# Reading a nanobody interface on a DUF2493 protein

The target is a DUF2493 domain-containing protein from Hyphomicrobiales, possibly just one domain of it.

Target sequence: MRVLVCGGREYANRKRLRSALSDMHKEAPISVVIAGGAPGADRLAEEWARHYGVPAIRMEANWTRYGKKAGPIRNQWMIDLCSPEVVVAFPGGFGTTDMIRRARSANIKVIEVDGWRS

Starting nanobody: DVQLVESGGGSVQAGGSLRLSCAASGRTFRLFIRAWFRQAPGKEREFVVAIQIPIGRPSYADSVKGRFTISVDNAKDTVYLQMNSLKPEDTAVYYCAAAPTYKGGWYLQLYWGLGTQVTVSS

Predicted complex (target, then binder):
Amino acid sequence: MRVLVCGGREYANRKRLRSALSDMHKEAPISVVIAGGAPGADRLAEEWARHYGVPAIRMEANWTRYGKKAGPIRNQWMIDLCSPEVVVAFPGGFGTTDMIRRARSANIKVIEVDGWRS
Amino acid sequence: DVQLVESGGGSVQAGGSLRLSCAASGRTFRLFIRAWFRQAPGKEREFVVAIQIPIGRPSYADSVKGRFTISVDNAKDTVYLQMNSLKPEDTAVYYCAAAPTYKGGWYLQLYWGLGTQVTVSS
Repeated sequence: MRVLVCGGREYANRKRLRSALSDMHKEAPISVVIAGGAPGADRLAEEWARHYGVPAIRMEANWTRYGKKAGPIRNQWMIDLCSPEVVVAFPGGFGTTDMIRRARSANIKVIEVDGWRS
Repeated sequence: DVQLVESGGGSVQAGGSLRLSCAASGRTFRLFIRAWFRQAPGKEREFVVAIQIPIGRPSYADSVKGRFTISVDNAKDTVYLQMNSLKPEDTAVYYCAAAPTYKGGWYLQLYWGLGTQVTVSS
């Protein structure tokens, strides 16, 4: 199962993120973790992948080339290039909201952890 | 670093075909993703197709499905884009892109070619 992880740059709940990904991995093995390389949720997801011997793809935004559009462009490229089967979203800001919207438009399942929108 | 060189662009009438090539060189130990993008004048660069190597599962933009086909020659580190049933709307500079693997995981950093012009006249 190819899993894209997104969330806030200040998301720091390592226990919650690890338990969420570990529960998913137990039910259906995660074959790769895809993340944007930002601090917070993205880095915690990479740490989880490293601990469990799961490959991780880091897709960084090119701020120098694309400026303000770099985040949204990178989010779309994670879908286009990495073909995630599910998006796991932790609490975050506009970048996380953009990722969720793009995933849903592409008919990709989205799991929102901790109901940060409810 | 990876260097990408596109070739095969040119002018063709609507309904015609072209085959683009993208050769990779330099630090070419292994490329995980090979892709084509295009940019028409005054527009943003848009996704055309990607394929993940070695899995070989191409993903096409809806606008080119059924008309464009990506293929890979691993021995030459080259990818091809077969473009059939070309339309004036396909006129653009076509860029290839690649992402290499590295030790300890897959760090996706896109490398871009310089582009090749495709012009489709009605």

The site includes a strand, target A56 to M59, and a neighboring helical surface bearing target W77, D80 and L81. Numbering runs sequentially along each chain, without an antibody scheme, and all mutated positions belong to the binder. Nothing here is tested at the bench: structures and binding outcomes alike come from computation. Each mutant is built on, and compared with, the running best, initially the starting nanobody.

## F to S at position 29, Q to L at 52, W to F at 106

F29 has no lasting contact, and Q52 hydrogen-bonds to the backbone of target L81. W106 rests on target I57, with backbone hydrogen bonds to A56 and R58. What happens when all three change?

Prediction: The mutant scores level with the running best and is set aside. S29 makes no contact, L52 grazes target L81, and F106 keeps only the backbone bond to target R58. The lost bonds have little apparent net cost.

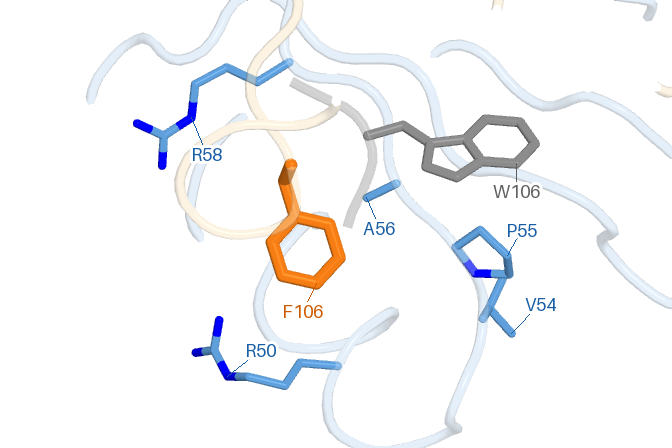
W to F at position 106 near target A56 and R58, with the old binder overlaid on the new pose, the old side chain gray, the new one orange and target residues blue. Dashes in these pictures mark polar contacts in a single prediction; the text follows the consensus of the predictions, so the two can differ.

## I to T at position 33, A to I at 99, L to Y at 108

I33 lies against target L81, while A99 has no regular partner. L108 covers target I57 and M59 and pairs with the R58 backbone. How does this trio fare?

Prediction: It scores far above the running best and replaces it. The pose shifts: T33 both touches target L81 and hydrogen-bonds to its backbone, I99 brushes that area, and Y108 lies on target I57, pairing with the A56 backbone. Binder F32 also reaches target C82. The added bond at position 33 may help, though no mutation is isolated.

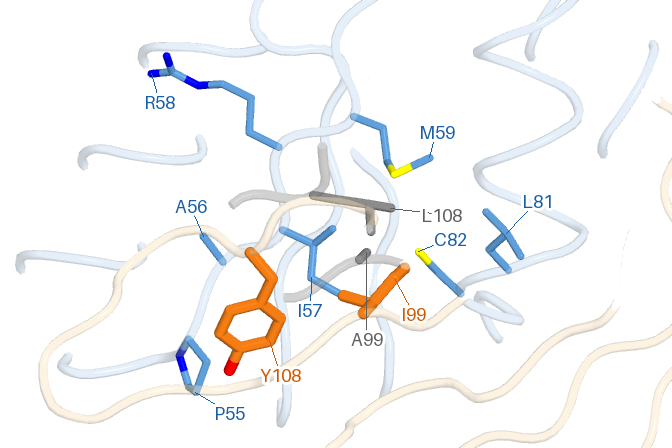
L to Y at position 108 and A to I at 99, with target P55 to M59, L81 and C82.

## Q to L at position 52, W to F at 106

Q52 now touches target C82 and S83 while bonding to L81. W106 meets target R50, G53 and V54 and the A56 backbone. What do these mutations do in this setting?

Prediction: They score above the running best and are kept. L52 nestles against target R2, C82 and S83, and F106 against target R50 and G53. Both appeared in the first mutant without a gain, so their value probably depends on the surrounding sequence and pose.

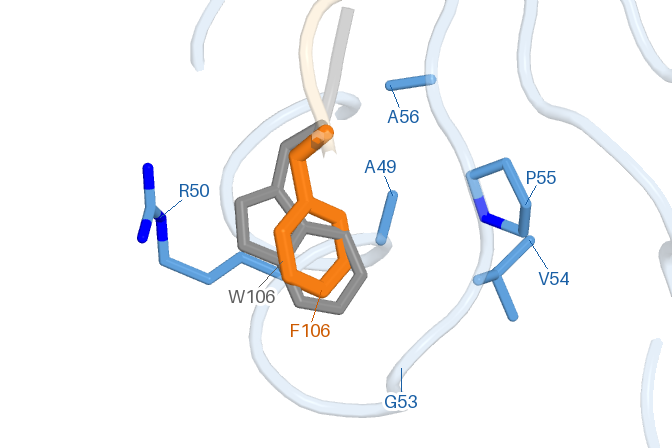
W to F at position 106 beside target A49, R50 and G53 to A56.

## Y to L at position 107

Y107, in CDR3, leans on target E46. How does an aliphatic replacement compare?

Prediction: Leucine scores above the running best and carries forward. It contacts target A56 and R58, suggesting that it fits the strand, where alanine and the arginine's carbon chain offer nonpolar surface.

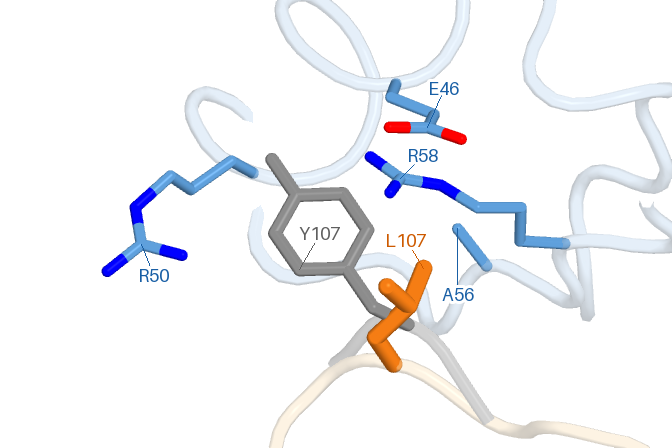
Y to L at position 107 among target E46, R50, A56 and R58.

## L to W at position 52, F to W at 106, L to D at 107

L52 touches target R2, C82 and S83; F106 spans target A49, R50 and V54 to A56; L107 meets target A56 and R58. What follows from two larger rings and an acid?

Prediction: The mutant falls far below the running best. W52 contacts target R2 and V32, W106 target E46 and A56, and D107 only skims target R58. Binder Y108 loses its backbone bond to target A56, so a disturbed strand pairing may contribute.

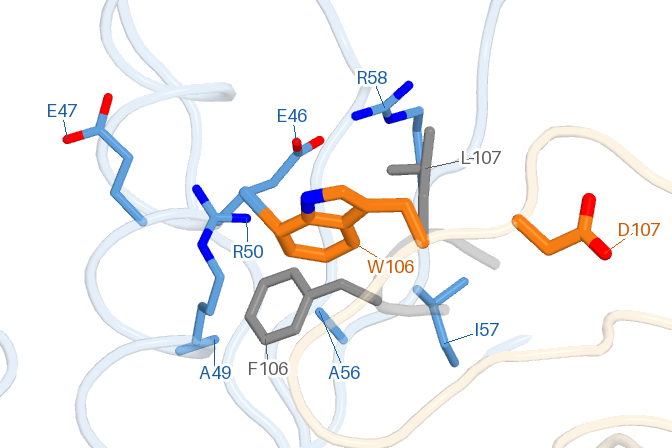
F to W at position 106 and L to D at 107 near target E46, R50, A56 and R58, with the old binder overlaid on the new pose.

## L to R at position 52, F to L at 106, Y to V at 108

L52 and F106 sit as before. Y108 covers target P55 and I57 and bonds to the A56 and R58 backbone. Where does this combination land?

Prediction: It scores below the running best. R52 brings a positive charge beside target R2, while L106 and V108 make only glancing contacts. Repulsion and lost packing are both plausible causes.

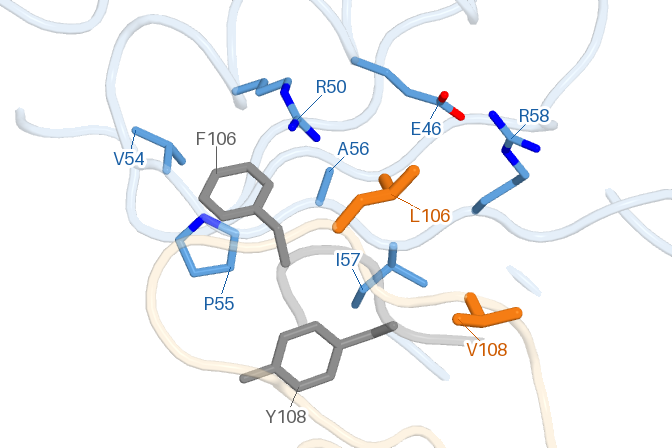
F to L at position 106 and Y to V at 108, with target E46, R50 and V54 to R58.

## F to V at position 32, I to N at 99, L to F at 107

F32 reaches target R2, V32, I57 and C82. I99 touches target I57, and L107 target A56 and R58. What is the effect?

Prediction: This mutant scores far below the running best. The pose moves, binder V32 has no stable contact, N99 meets target M59, and F107 hardly reaches target R58. Binder F106 and Y108 lose backbone bonds to target A56. Removing the well-connected ring at position 32 is one likely contributor.

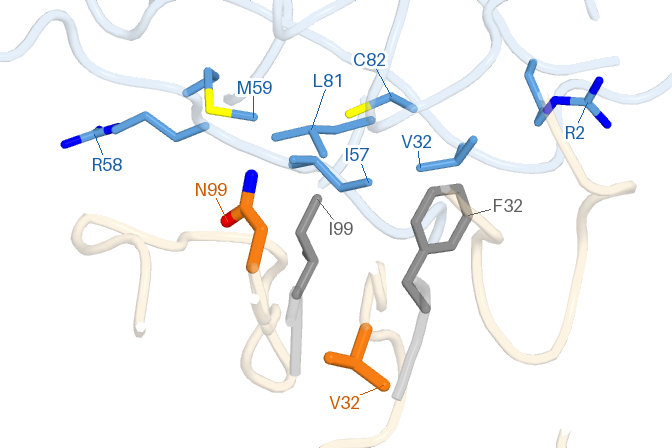
I to N at position 99 and F to V at 32, with target R2, V32, I57, M59 and C82.

## L to I at position 31, Y to T at 102

Neither L31 nor Y102 contacts the target consistently. How does changing them turn out?

Prediction: The pair scores above the running best and is adopted. Neither new residue makes a lasting contact, so the interface does not explain the gain.

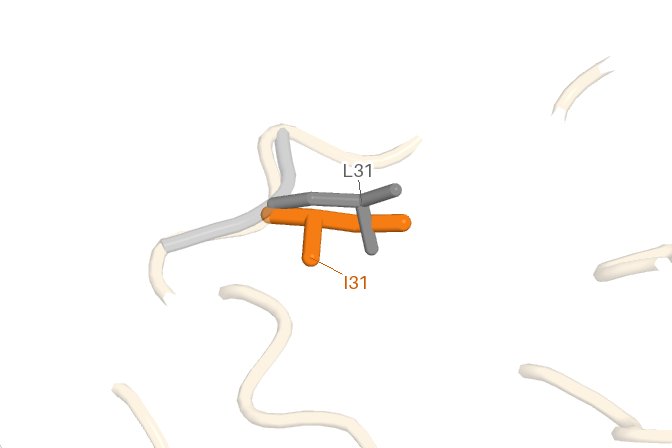
L to I at position 31, with no target residue near enough to draw.

## R to A at position 34

R34, in CDR1, has no steady partner on the target. Does removing its charge matter?

Prediction: The mutant scores about even with the running best, which stays. A34 also makes no contact. Gains elsewhere, including a hydrogen bond from binder Q39 to target R65, may offset lost packing by binder F32 and A50.

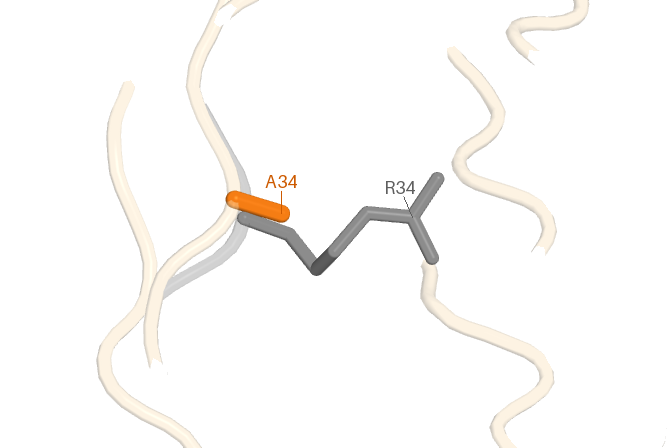
R to A at position 34, with no target residue in drawing range.

## I to T at position 55, T to L at 101, G to D at 104

I55, T101 and G104 all lack persistent target contacts. What comes of replacing them?

Prediction: The result scores above the running best and takes its place. T55 grazes target R2, D104 grazes target R50, and L101 stays clear. An acid near arginine could be favorable, but such faint contacts leave the cause uncertain.

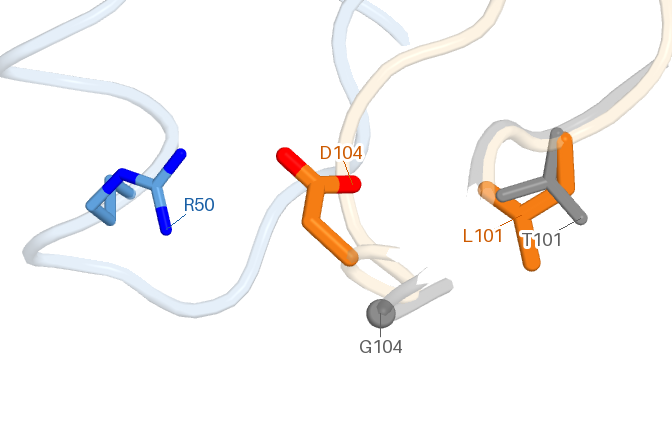
G to D at position 104 and T to L at 101, with target R50.

## Y to D at position 108, L to F at 110

Y108 covers target P55 and I57 and pairs with the strand backbone. L110 rests on target M59, W77 and L81. How do an acid and a ring perform here?

Prediction: They score far below the running best. F110 keeps the same partners, but D108 loses its packing and backbone bonds, only brushing target R58. That points toward position 108, without clearing the other mutation.

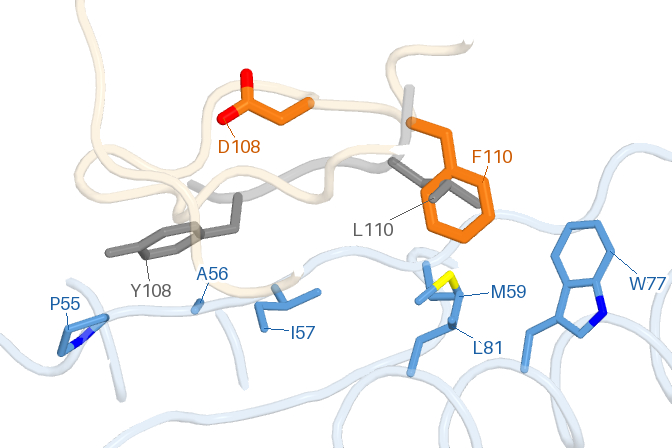
L to F at position 110 and Y to D at 108, with target P55 to I57, M59, W77 and L81.

## T to S at position 55, Y to L at 108, Q to K at 109

T55 skims target R2, Y108 holds the strand, and Q109 lightly touches target R58 and E60. How does this set compare?

Prediction: It scores on a par with the running best and is not kept. L108 preserves tyrosine's packing and both backbone bonds, so a ring seems optional there. S55 loses contact, and K109 puts like charge near target R58 with no evident net penalty.

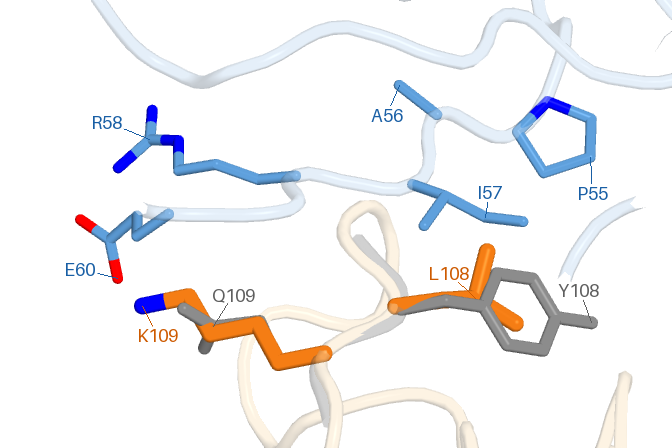
Y to L at position 108 and Q to K at 109, with target P55 to R58 and E60.

## F to E at position 106

F106 lies on target A49, R50 and A56. What does glutamate do beside this arginine?

Prediction: Alone, it drops the design far below the running best. E106 bonds backbone to backbone with target A56 but makes no salt bridge and loses the ring's packing. Binder Y108 also leaves target P55. This spot appears to favor nonpolar coverage over opposite charge.

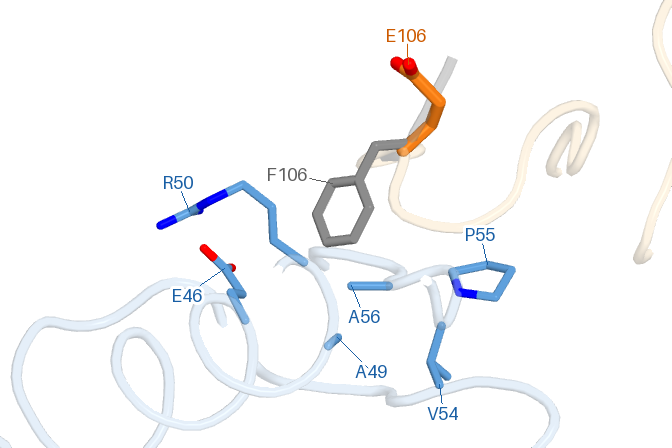
F to E at position 106 beside target E46, A49, R50 and A56.

## L to T at position 107, L to R at 110

L107 touches target A56 and R58, and L110 target M59, W77 and L81. How do polar replacements fare?

Prediction: The mutant scores far below the running best. T107 pairs with the target R58 backbone, R110 loses target L81, and binder Y108 gives up its packing and its bond to target A56. Altered strand pairing or charge on a greasy patch could be responsible.

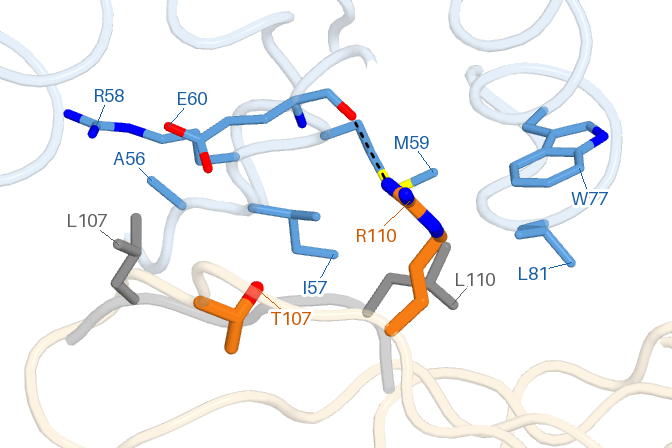
L to R at position 110 and L to T at 107, with target A56 to E60, W77 and L81.

## Q to E at position 109

Q109 sits at the fringe of target R58 and E60. What does a negative charge change?

Prediction: It scores much the same as the running best, which is retained. E109 only grazes target R58. Together with the earlier lysine, this suggests that charge matters little here.

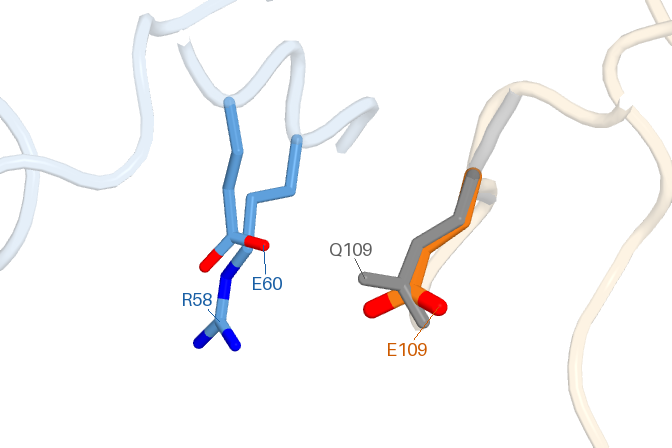
Q to E at position 109 near target R58 and E60.

## T to L at position 33, L to V at 107, L to M at 110

T33 hydrogen-bonds to target L81, L107 lies on the strand, and L110 spans target M59, W77 and L81. What results from three nonpolar substitutes?

Prediction: Together they score far below the running best. L33 touches target L81 and C82 without the hydrogen bond, and M110 loses target W77. V107 gains backbone bonds to target A56 and R58, which apparently cannot compensate.

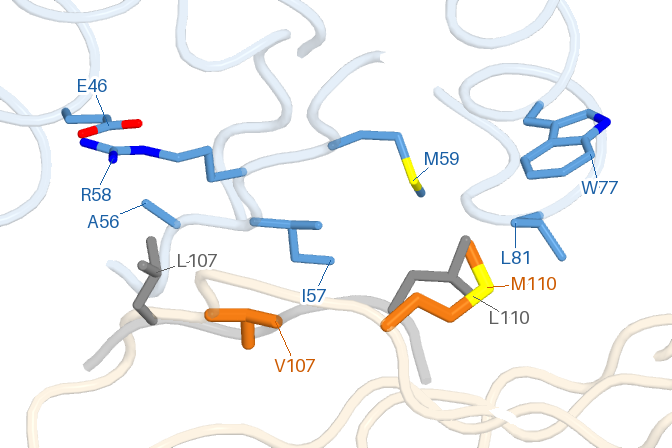
L to M at position 110 and L to V at 107, with target A56 to M59, W77 and L81.

## T to W at position 33

T33 both packs against target L81 and bonds to its backbone. How does a large ring compare?

Prediction: Tryptophan scores far below the running best. It reaches target R2, I57, L81 and C82 but loses the hydrogen bond, while binder F32 and L52 lose target C82. It probably crowds out its neighbors.

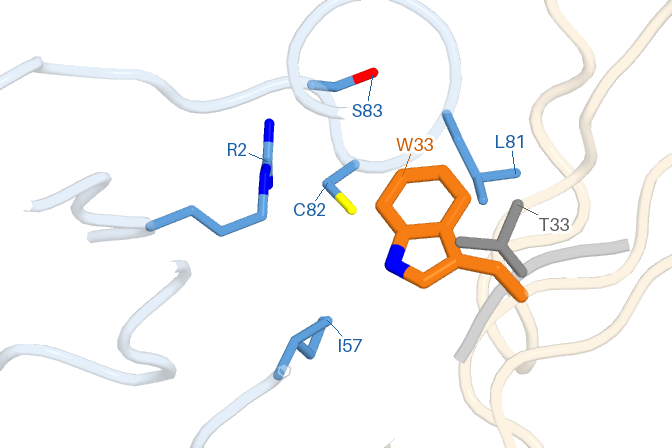
T to W at position 33 among target R2, I57 and L81 to S83.

## The overall best design

The best design is the mutant that introduced T55, L101 and D104. It also carries I31, T33, L52, I99, T102, F106, L107 and Y108. It scores far above the start, and its interface is predicted with confidence.

Final sequence: DVQLVESGGGSVQAGGSLRLSCAASGRTFRIFTRAWFRQAPGKEREFVVAILIPTGRPSYADSVKGRFTISVDNAKDTVYLQMNSLKPEDTAVYYCAAIPLTKDGFLYQLYWGLGTQVTVSS

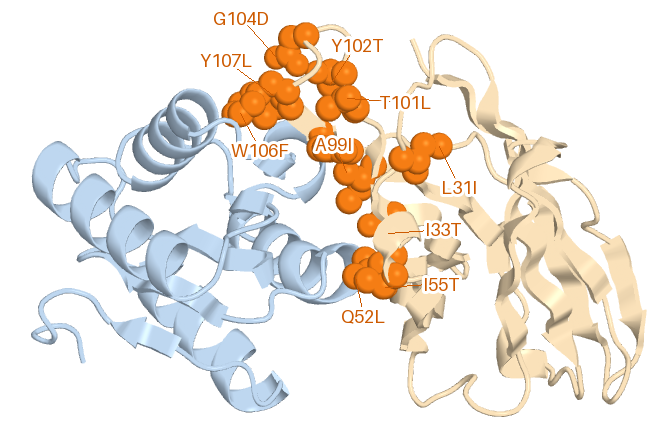
The final complex, with the target pale blue, the binder pale orange and side chains that differ from the start as orange spheres.

## What this target wants

Along the target strand, the predictions favor nonpolar CDR3 side chains: phenylalanine at position 106, leucine at 107, and tyrosine or leucine at 108, whose backbone pairs with target A56 and R58.

Around target L81 and C82, they favor a small hydrogen-bonding threonine at position 33, supported by binder F32, L52 and I99. Binder L110, F37 and W112 cover target W77. Positions 34 and 109 appear tolerant.

The clearest things to avoid are glutamate at position 106 and tryptophan at 33, each tested alone. Combined mutants also caution against acids at 107 or 108, arginine at 52 or 110, and shrinking the ring at 32. Extra contacts do not reliably improve predicted binding when they displace existing ones.